Side-chain swaps in a nanobody against Methylobacterium FlaF

The binder covers a largely helical surface of the flagellar protein FlaF from Methylobacterium, where exposed hydrophobic side chains lie beside small and polar residues and an arginine. Both chains are numbered sequentially, without an antibody numbering scheme.

Target: MSYGASAYAKVSQTALSPREAEAAVLIKAASRLQAVQADWENQKGGLPEALNFNQKVWTIIAGAATAPESPLPEPIKTSIAQLSVFVFRRMIDTLIEPSAEKLSALISINHNIAAGLRT

Starting nanobody: EVQLQASGGGFVQPGGSLRLSCAASGATFNTYAMGWFRQAPGKEREFVSAIVYDGKTTHYYADSVKGRFTISRDNSKNTVYLQMNSLRAEDTATYYCAWFLRIGPYVMQMYWGQGTQVTVSS

Backbone model:
């Protein structure tokens, strides 16, 4: 679990368990996307940065979850693997053709995965 | 790690042409998409053009540049180009390239270049 252990070591310096730290960054990414969505006309200029942050979070989460040594339950691993492809494709599509509505699925997915990590 | 170097910007009169280049260093074997965005002073970054490889190759163009701009790739040089013809004052902006790479079975990563300035003025 070299990749996941490295990510865990980084976030453990914040006094959070590895699952709580992963859930927290997913929620933070969702919150940044929500801020853009909620005031699209004034905040859409921040869309590329909000998407970039979510991409970085998902790179870490998906990489760690799909490692052979991951301790996550198999249903969570499967969900993360299936959803990561959608998440990355949606982010690219949203960069090419921006709309506030496209962010809803990304926000919901982040919340659902974060909830799964905390259970 | 992939690094992107954009070049080819400059000053040109309306109606002129420029060709932008974005050279990627590092491994680009599993490219999912590559493209160009632009940002004029005081404006938001906007999409210009992209090539997307998702089961087939699709070329996208913003409505404002269709028929005037052409995106292309030279795989042997790991370089994406934007040929800009019939340039107008409203094309004045910093142009940024981006690459989306698959770096694992379920992982993609986005890379951005620093940008190159295009100024269209008489």
């Amino acid at each position: 679990m070299s990749y996941g252990a490295s990510a865990y070591a980084k976030v453990s310096q914040t006094a959070l368990s590895p699952r709580e730290a992963e859930a927290a960054v997913l929620i933070k990414a969702a919150s940044r996307l929500q801020a853009v969505q909620a005031d699209w006309e004034n905040q859409k200029g921040g869309l590329p940065e909000a998407l970039n942050f979510n991409q970085k979070v998902w790179t870490i989460i998906a990489g760690a979850a799909t490692a052979p040594e991951s301790p996550l339950p198999e249903p969570i691993k499967t969900s993360i693997a299936q959803l990561s492809v959608f998440v990355f494709r949606r982010m690219i599509d949203t960069l090419i053709e921006p709309s506030a509505e496209k962010l809803s699925a990304l926000i919901s997915i982040n919340h659902n995965i974060a909830a799964g990590l905390r259970t | 790690e992939v690094q992107l170097q954009a070049s080819g910007g400059g000053f040109v009169q309306p109606g002129g042409s420029l060709r932008l280049s974005c050279a990627a260093s590092g491994a680009t074997f599993n490219t999912y998409a590559m493209g160009w965005f632009r940002q004029a002073p005081g404006k938001e970054r906007e999409f210009v053009s992209a090539i997307v490889y998702d089961g087939k190759t699709t070329h996208y163009y913003a409505d404002s540049v269709k028929g005037r701009f052409t995106i292309s790739r030279d795989n042997s040089k790991n370089t994406v180009y934007l040929q800009m013809n019939s340039l107008r004052a409203e094309d004045t902006a910093t142009y940024y390239c981006a690459w989306f790479l698959r770096i694992g079975p379920y992982v993609m990563q986005m890379y951005w270049g620093q940008g190159t300035q295009v100024t269209v003025s008489s």

Initially, the binder's CDR3 reaches the target's Ile92 and Leu95 through Phe100, Asn52 and Leu95 through Met110, and a patch including Thr59, Thr66, Ser84 and Phe88 through residues 106 to 108. Binder Tyr32 and Asp54 meet target Arg89, while framework aromatics cover target Leu95 and Ile96.

All structures and changes in binding are computed predictions, unconfirmed by measurement. Each round alters the parent, the best design so far, which is replaced only when bettered.

1. For Phe100Leu/Met110Tyr, the predicted verdict is a severely impaired binder. In the parent, both CDR3 residues touch the target's Leu95, but the variant has no reliable docked position. Shrinking one side chain while enlarging the other may spoil their shared fit.

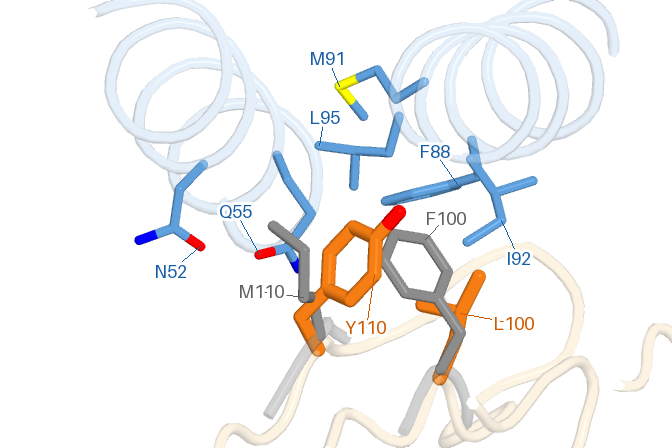
Met110Tyr and Phe100Leu near Asn52, Ile92 and Leu95, with old side chains gray, new ones orange and target residues blue. These views use one predicted model apiece and draw its polar contacts as dashes; the text counts only contacts that most of the models share.

2. Phe100Tyr/Tyr106Phe is predicted to make the nanobody bind much worse. Phe106 preserves the contacts with target Thr66 and Ala81 and the backbone hydrogen bond to Ser84. Tyr100 keeps target Ile92 but trades Leu95 for Phe88, and binder Met108 loses its hydrogen bond to target Gln55. The added hydroxyl may be awkward among hydrophobic neighbours.

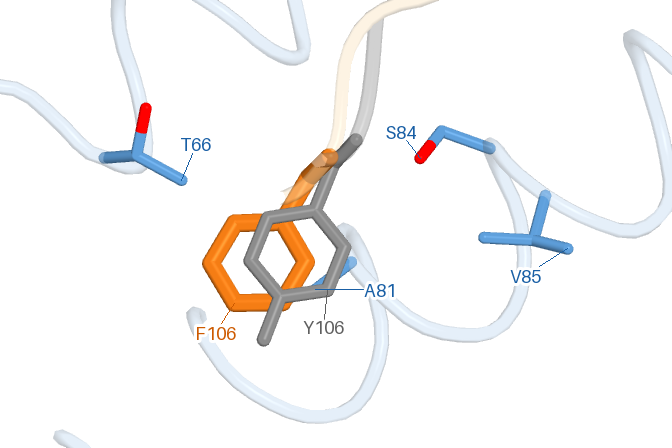
Tyr106Phe beside target Thr66, Ala81, Ser84 and Val85.

3. Modelling suggests that, with Val52Ile/Phe100Leu/Gly104Ser, the binder loses a great deal of affinity. In the parent, Val52 in CDR2 only grazes target Ile96, and Gly104 has no lasting contact. The variant cannot be placed with confidence. Leu100 is shared with round 1, making it suspect, though never tested alone.

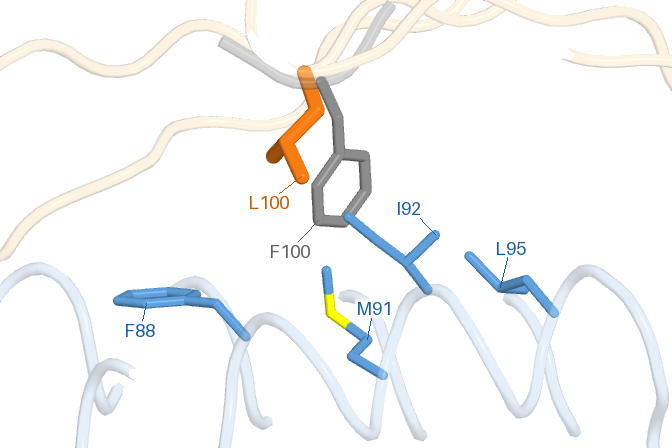
Phe100Leu among target Phe88, Met91, Ile92 and Leu95.

4. In the Tyr32Ala/Val107Ile variant, the computed hold on the target is weaker. Losing the CDR1 ring exchanges target Arg89 and Ile92 for Phe88, although binder Ala33 picks up Ile92. Ile107 meets target Gly63 instead of Thr59 and Ala62, perhaps because the larger side chain cannot settle as closely against the helix.

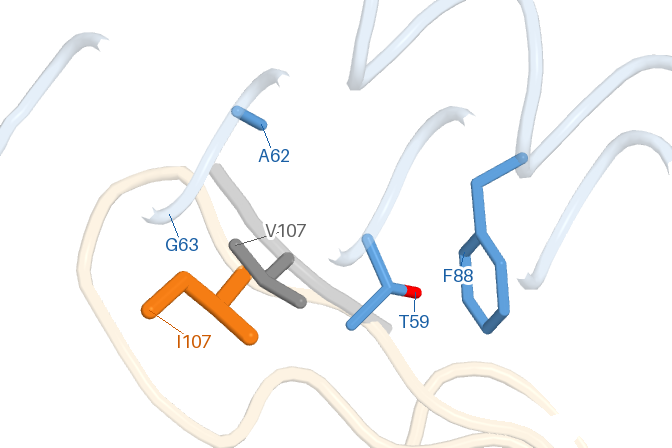
Val107Ile facing target Thr59, Ala62, Gly63 and Phe88.

5. In silico, Tyr32Trp/Tyr106Phe should lower affinity. Trp32 keeps target Arg89 and gains Val85 and Phe88 but releases Ile92. Phe106 loses the backbone bond to target Ser84, and binder Val107 leaves Ala62. Since Phe106 kept that bond in round 2, the bulky tryptophan may be displacing the loop.

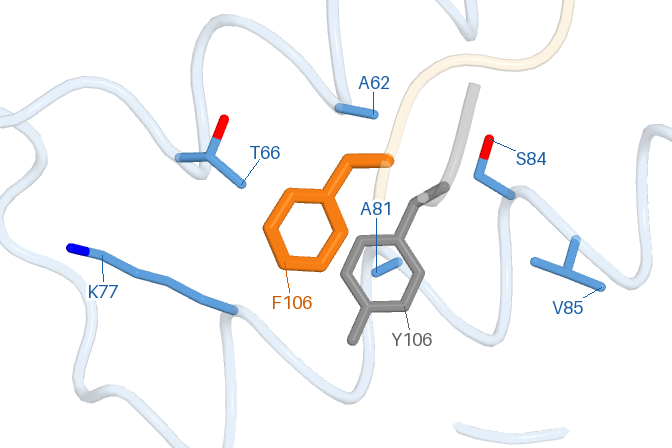
Tyr106Phe near target Ala62, Thr66, Ala81 and Ser84.

6. With Tyr106Asp/Met110Arg in place, the nanobody is expected to bind far worse. No dependable complex emerges. Both swaps bring charge to residues that contact uncharged parts of the target, Thr66 and Ala81 in one case and Asn52 and Leu95 in the other, and burying unpaired charge is generally costly.

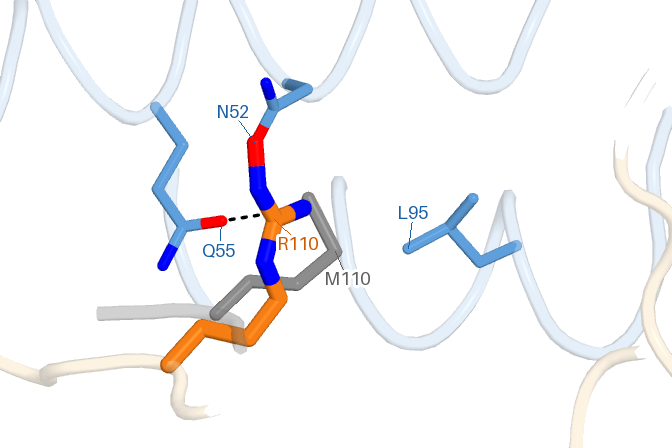
Met110Arg near target Asn52, Gln55 and Leu95.

7. Met34Pro/Phe100Met/Ile103Leu yields an impaired binder by prediction. Met100 retains target Ile92 but not Leu95, Leu103 loses a faint contact with Thr59, and binder Tyr32 and Met110 leave target Arg89 and Asn52, respectively. Position 34 stays off the interface, but proline there might distort the backbone supporting CDR1.

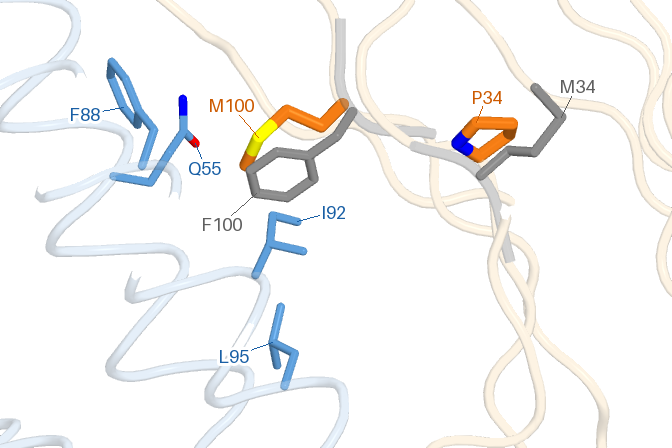
Phe100Met and Met34Pro, with target Gln55, Phe88, Ile92 and Leu95.

8. Phe29Ser/Phe100Met makes the nanobody bind better in the model, and this variant becomes the parent. The contacts do not explain the gain: position 29 in CDR1 has no stable target partner, Met100 again keeps only Ile92, and binder Met108 and Met110 lose target Gln55 and Asn52, respectively. Flexible methionine may fit more comfortably, and round 7 may have suffered from its other swaps.

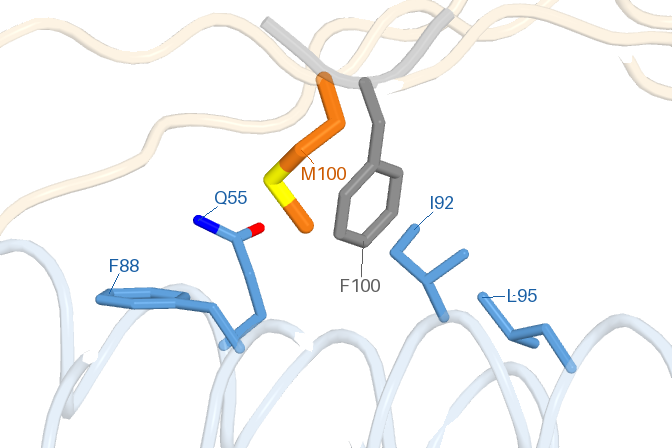
Phe100Met beside target Gln55, Phe88, Ile92 and Leu95.

9. Modelling indicates that Tyr106Ile/Met108Thr costs much of the affinity. The parent's Tyr106 and Met108 form backbone hydrogen bonds to target Ser84 and Thr59, and Met108 rests against Phe88. The variant's position is unresolved, possibly because shorter, beta-branched side chains cannot support that arrangement.

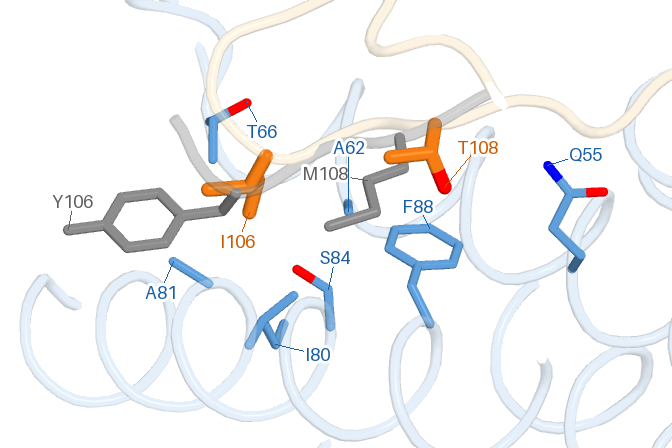
Tyr106Ile and Met108Thr near target Thr66, Ala81, Ser84 and Phe88.

10. With Thr58Lys/Gly104Thr, the predicted grip on the target is stronger, and both swaps are carried forward. Neither position, in CDR2 and CDR3 respectively, touches the target consistently before or after. Replacing glycine could stiffen CDR3, but the contacts offer no explanation and neither swap is isolated.

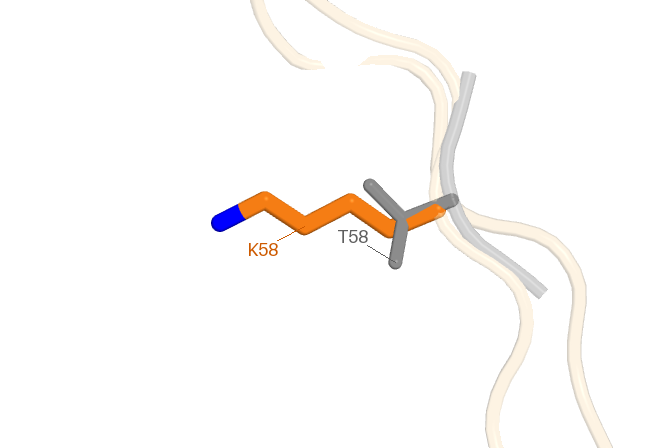
Thr58Lys, with no target residue close enough to draw.

11. Computationally, Met34Val/Thr57Val/Leu101Val should leave affinity about the same, so the parent stands. These positions, in CDR1, CDR2 and CDR3, lack persistent target contacts with either old or new side chains, which is consistent with the neutral result.

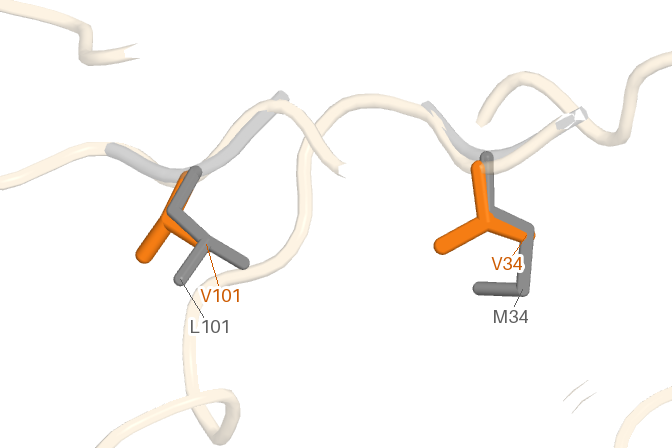
Met34Val and Leu101Val, with no target residue in drawing range.

12. Carrying Asp54Glu/Val107Asp, the binder is predicted to bind much more weakly. Glu54 preserves the CDR2 salt bridge to target Arg89, though binder Tyr32 loses that arginine. Whereas Val107 lies against target Thr59 and Ala62, Asp107 merely brushes Thr59. A carboxylate on this uncharged patch seems the likelier cause.

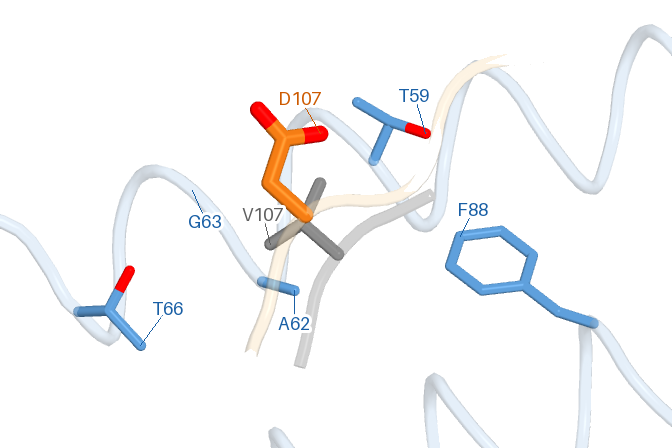
Val107Asp facing target Thr59, Ala62, Gly63 and Thr66.

13. The computed verdict on Tyr106Arg/Met108Ile/Gln109Thr is a greatly impaired binder. In the parent these CDR3 residues span target Thr59, Thr66, Ala81, Ser84 and Phe88, whereas the variant finds no convincing placement. As in round 6, charge at 106 may be unwelcome, though the neighbouring swaps could matter as much.

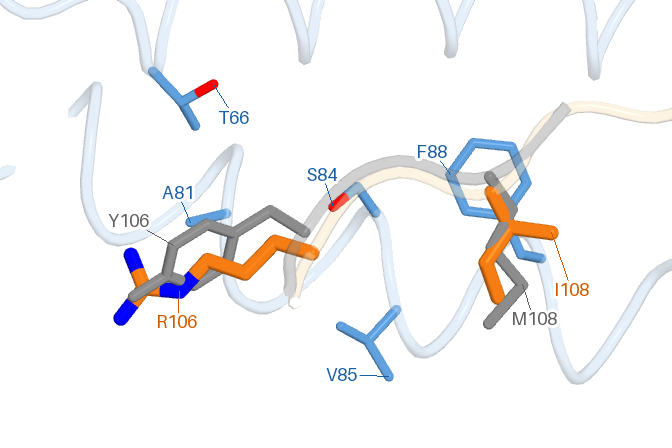
Tyr106Arg and Met108Ile near target Thr66, Ala81, Ser84 and Phe88.

14. Met100Phe/Thr104Ser makes predicted binding far worse. Phe100 regains target Leu95 alongside Ile92, and position 104 stays clear of the target, so the contacts do not account for the loss. The result fits a preference for Met100, but Ser104 also appeared in round 3 and may be responsible.

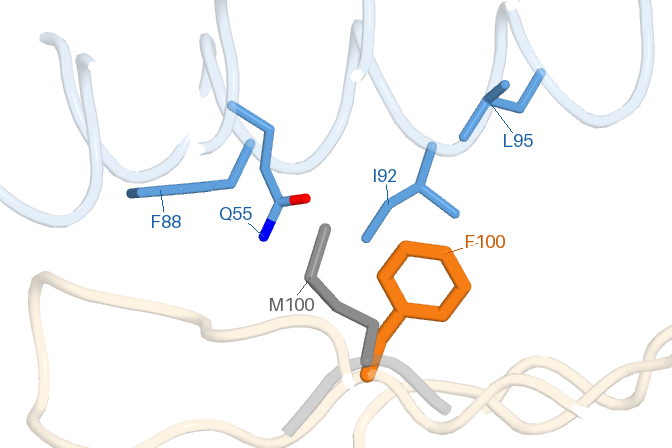
Met100Phe beside target Gln55, Phe88, Ile92 and Leu95.

15. Modelling suggests that affinity falls sharply with Met100Leu/Met110Ala. Leu100 still meets target Ile92, but Ala110 gives up Leu95 and scarcely reaches Gln55, both contacted by the parent's methionine. Binder Tyr32 and Ala50 also leave target Arg89 and Ile96, respectively. Truncation at 110 probably leaves a gap, and branched Leu100 may fit poorly.

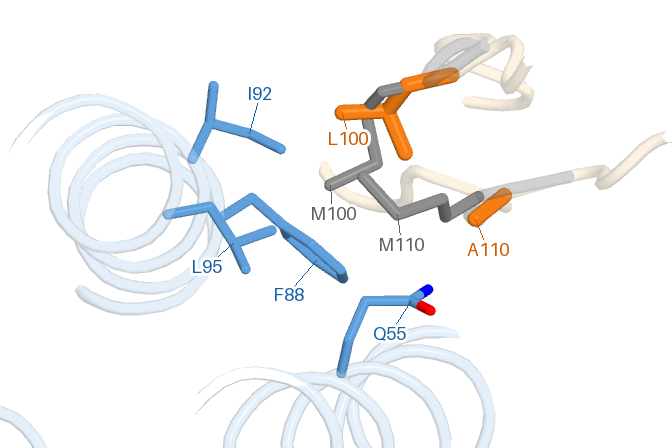
Met100Leu and Met110Ala near target Gln55, Phe88, Ile92 and Leu95.

16. In the Tyr32His/Ala33Gly variant, the modelled hold is much weaker. His32 loses target Arg89 and only skims Ile92, while Gly33 forfeits alanine's light contact with Ile92. The smaller, more polar ring probably covers this patch poorly, and glycine may loosen CDR1.

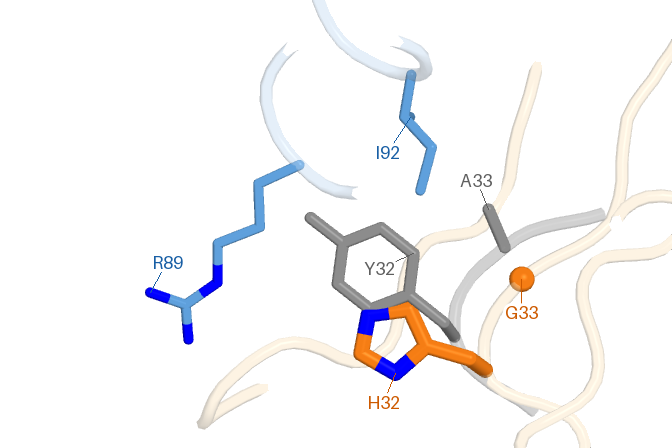
Tyr32His and Ala33Gly beside target Arg89 and Ile92.

17. In silico, Tyr106Val/Met108Leu should reduce affinity greatly. Val106 keeps the tyrosine's target partners and adds Ala62. Leu108 stays against target Phe88 but loses the backbone hydrogen bond to Thr59. As in rounds 9 and 13, a branched residue at 108 may misalign the loop, although position 106 changes each time too.

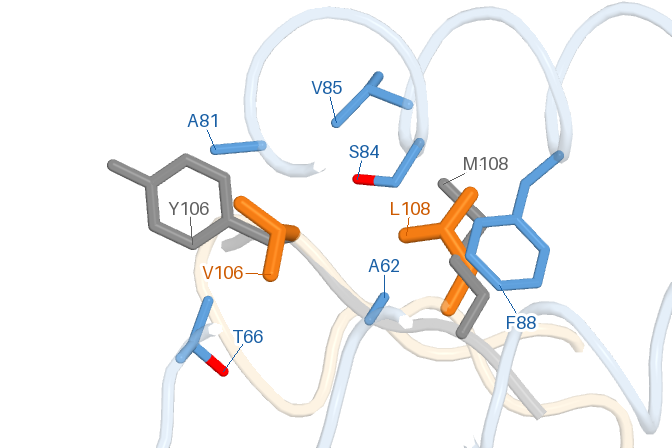
Tyr106Val and Met108Leu near target Ala62, Thr66, Ser84 and Phe88.

18. With Thr57Val/Leu101Val/Ile103Leu in place, the nanobody is expected to bind better, and all three swaps are kept. Val57 and Val101 remain off the target, while Leu103 gains a marginal contact with target Thr59. Round 11 differs only in having Met34Val instead of Ile103Leu, so either Leu103 helps here or Val34 masks a benefit there.

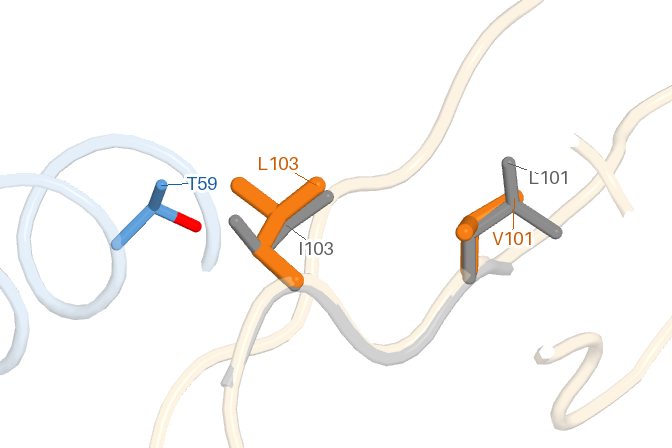
Ile103Leu and Leu101Val, with target Thr59.

The best design overall comes from round 18 and combines Phe29Ser/Thr57Val/Thr58Lys/Phe100Met/Leu101Val/Ile103Leu/Gly104Thr. It is predicted to bind far better than the starting nanobody, with a confidently modelled interface.

Final nanobody: EVQLQASGGGFVQPGGSLRLSCAASGATSNTYAMGWFRQAPGKEREFVSAIVYDGKVKHYYADSVKGRFTISRDNSKNTVYLQMNSLRAEDTATYYCAWMVRLTPYVMQMYWGQGTQVTVSS

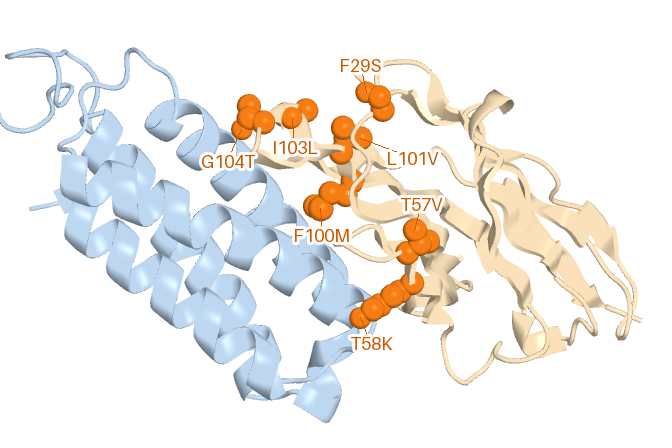
The whole final complex, with the target pale blue, the binder pale orange and side chains that differ from the start as orange spheres.

Because swaps always come in groups, individual preferences remain inferences. The predictions favor uncharged CDR3 side chains of closely matched shape: Tyr106 against target Thr66 and Ala81, compact Val107 against Thr59 and Ala62, and unbranched Met108 against Phe88, with backbone hydrogen bonds to Ser84 and Thr59 preserved. Flexible methionines at binder positions 100 and 110 suit target Gln55 and Ile92. Target Arg89 appears to want binder Tyr32 alongside it and an acid at 54. The framework's Phe37, Phe47 and Tyr60, never varied, cover target Leu95 and Ile96.

The predictions disfavor variants with charge at binder positions 106, 107 or 110, branching at 108, leucine or tyrosine at 100, serine at 104, or a replacement for Tyr32. Apart from Met100, the retained swaps lie at or beyond the edge of the interface, so the favored approach is to preserve the central contacts and vary the loop residues around them.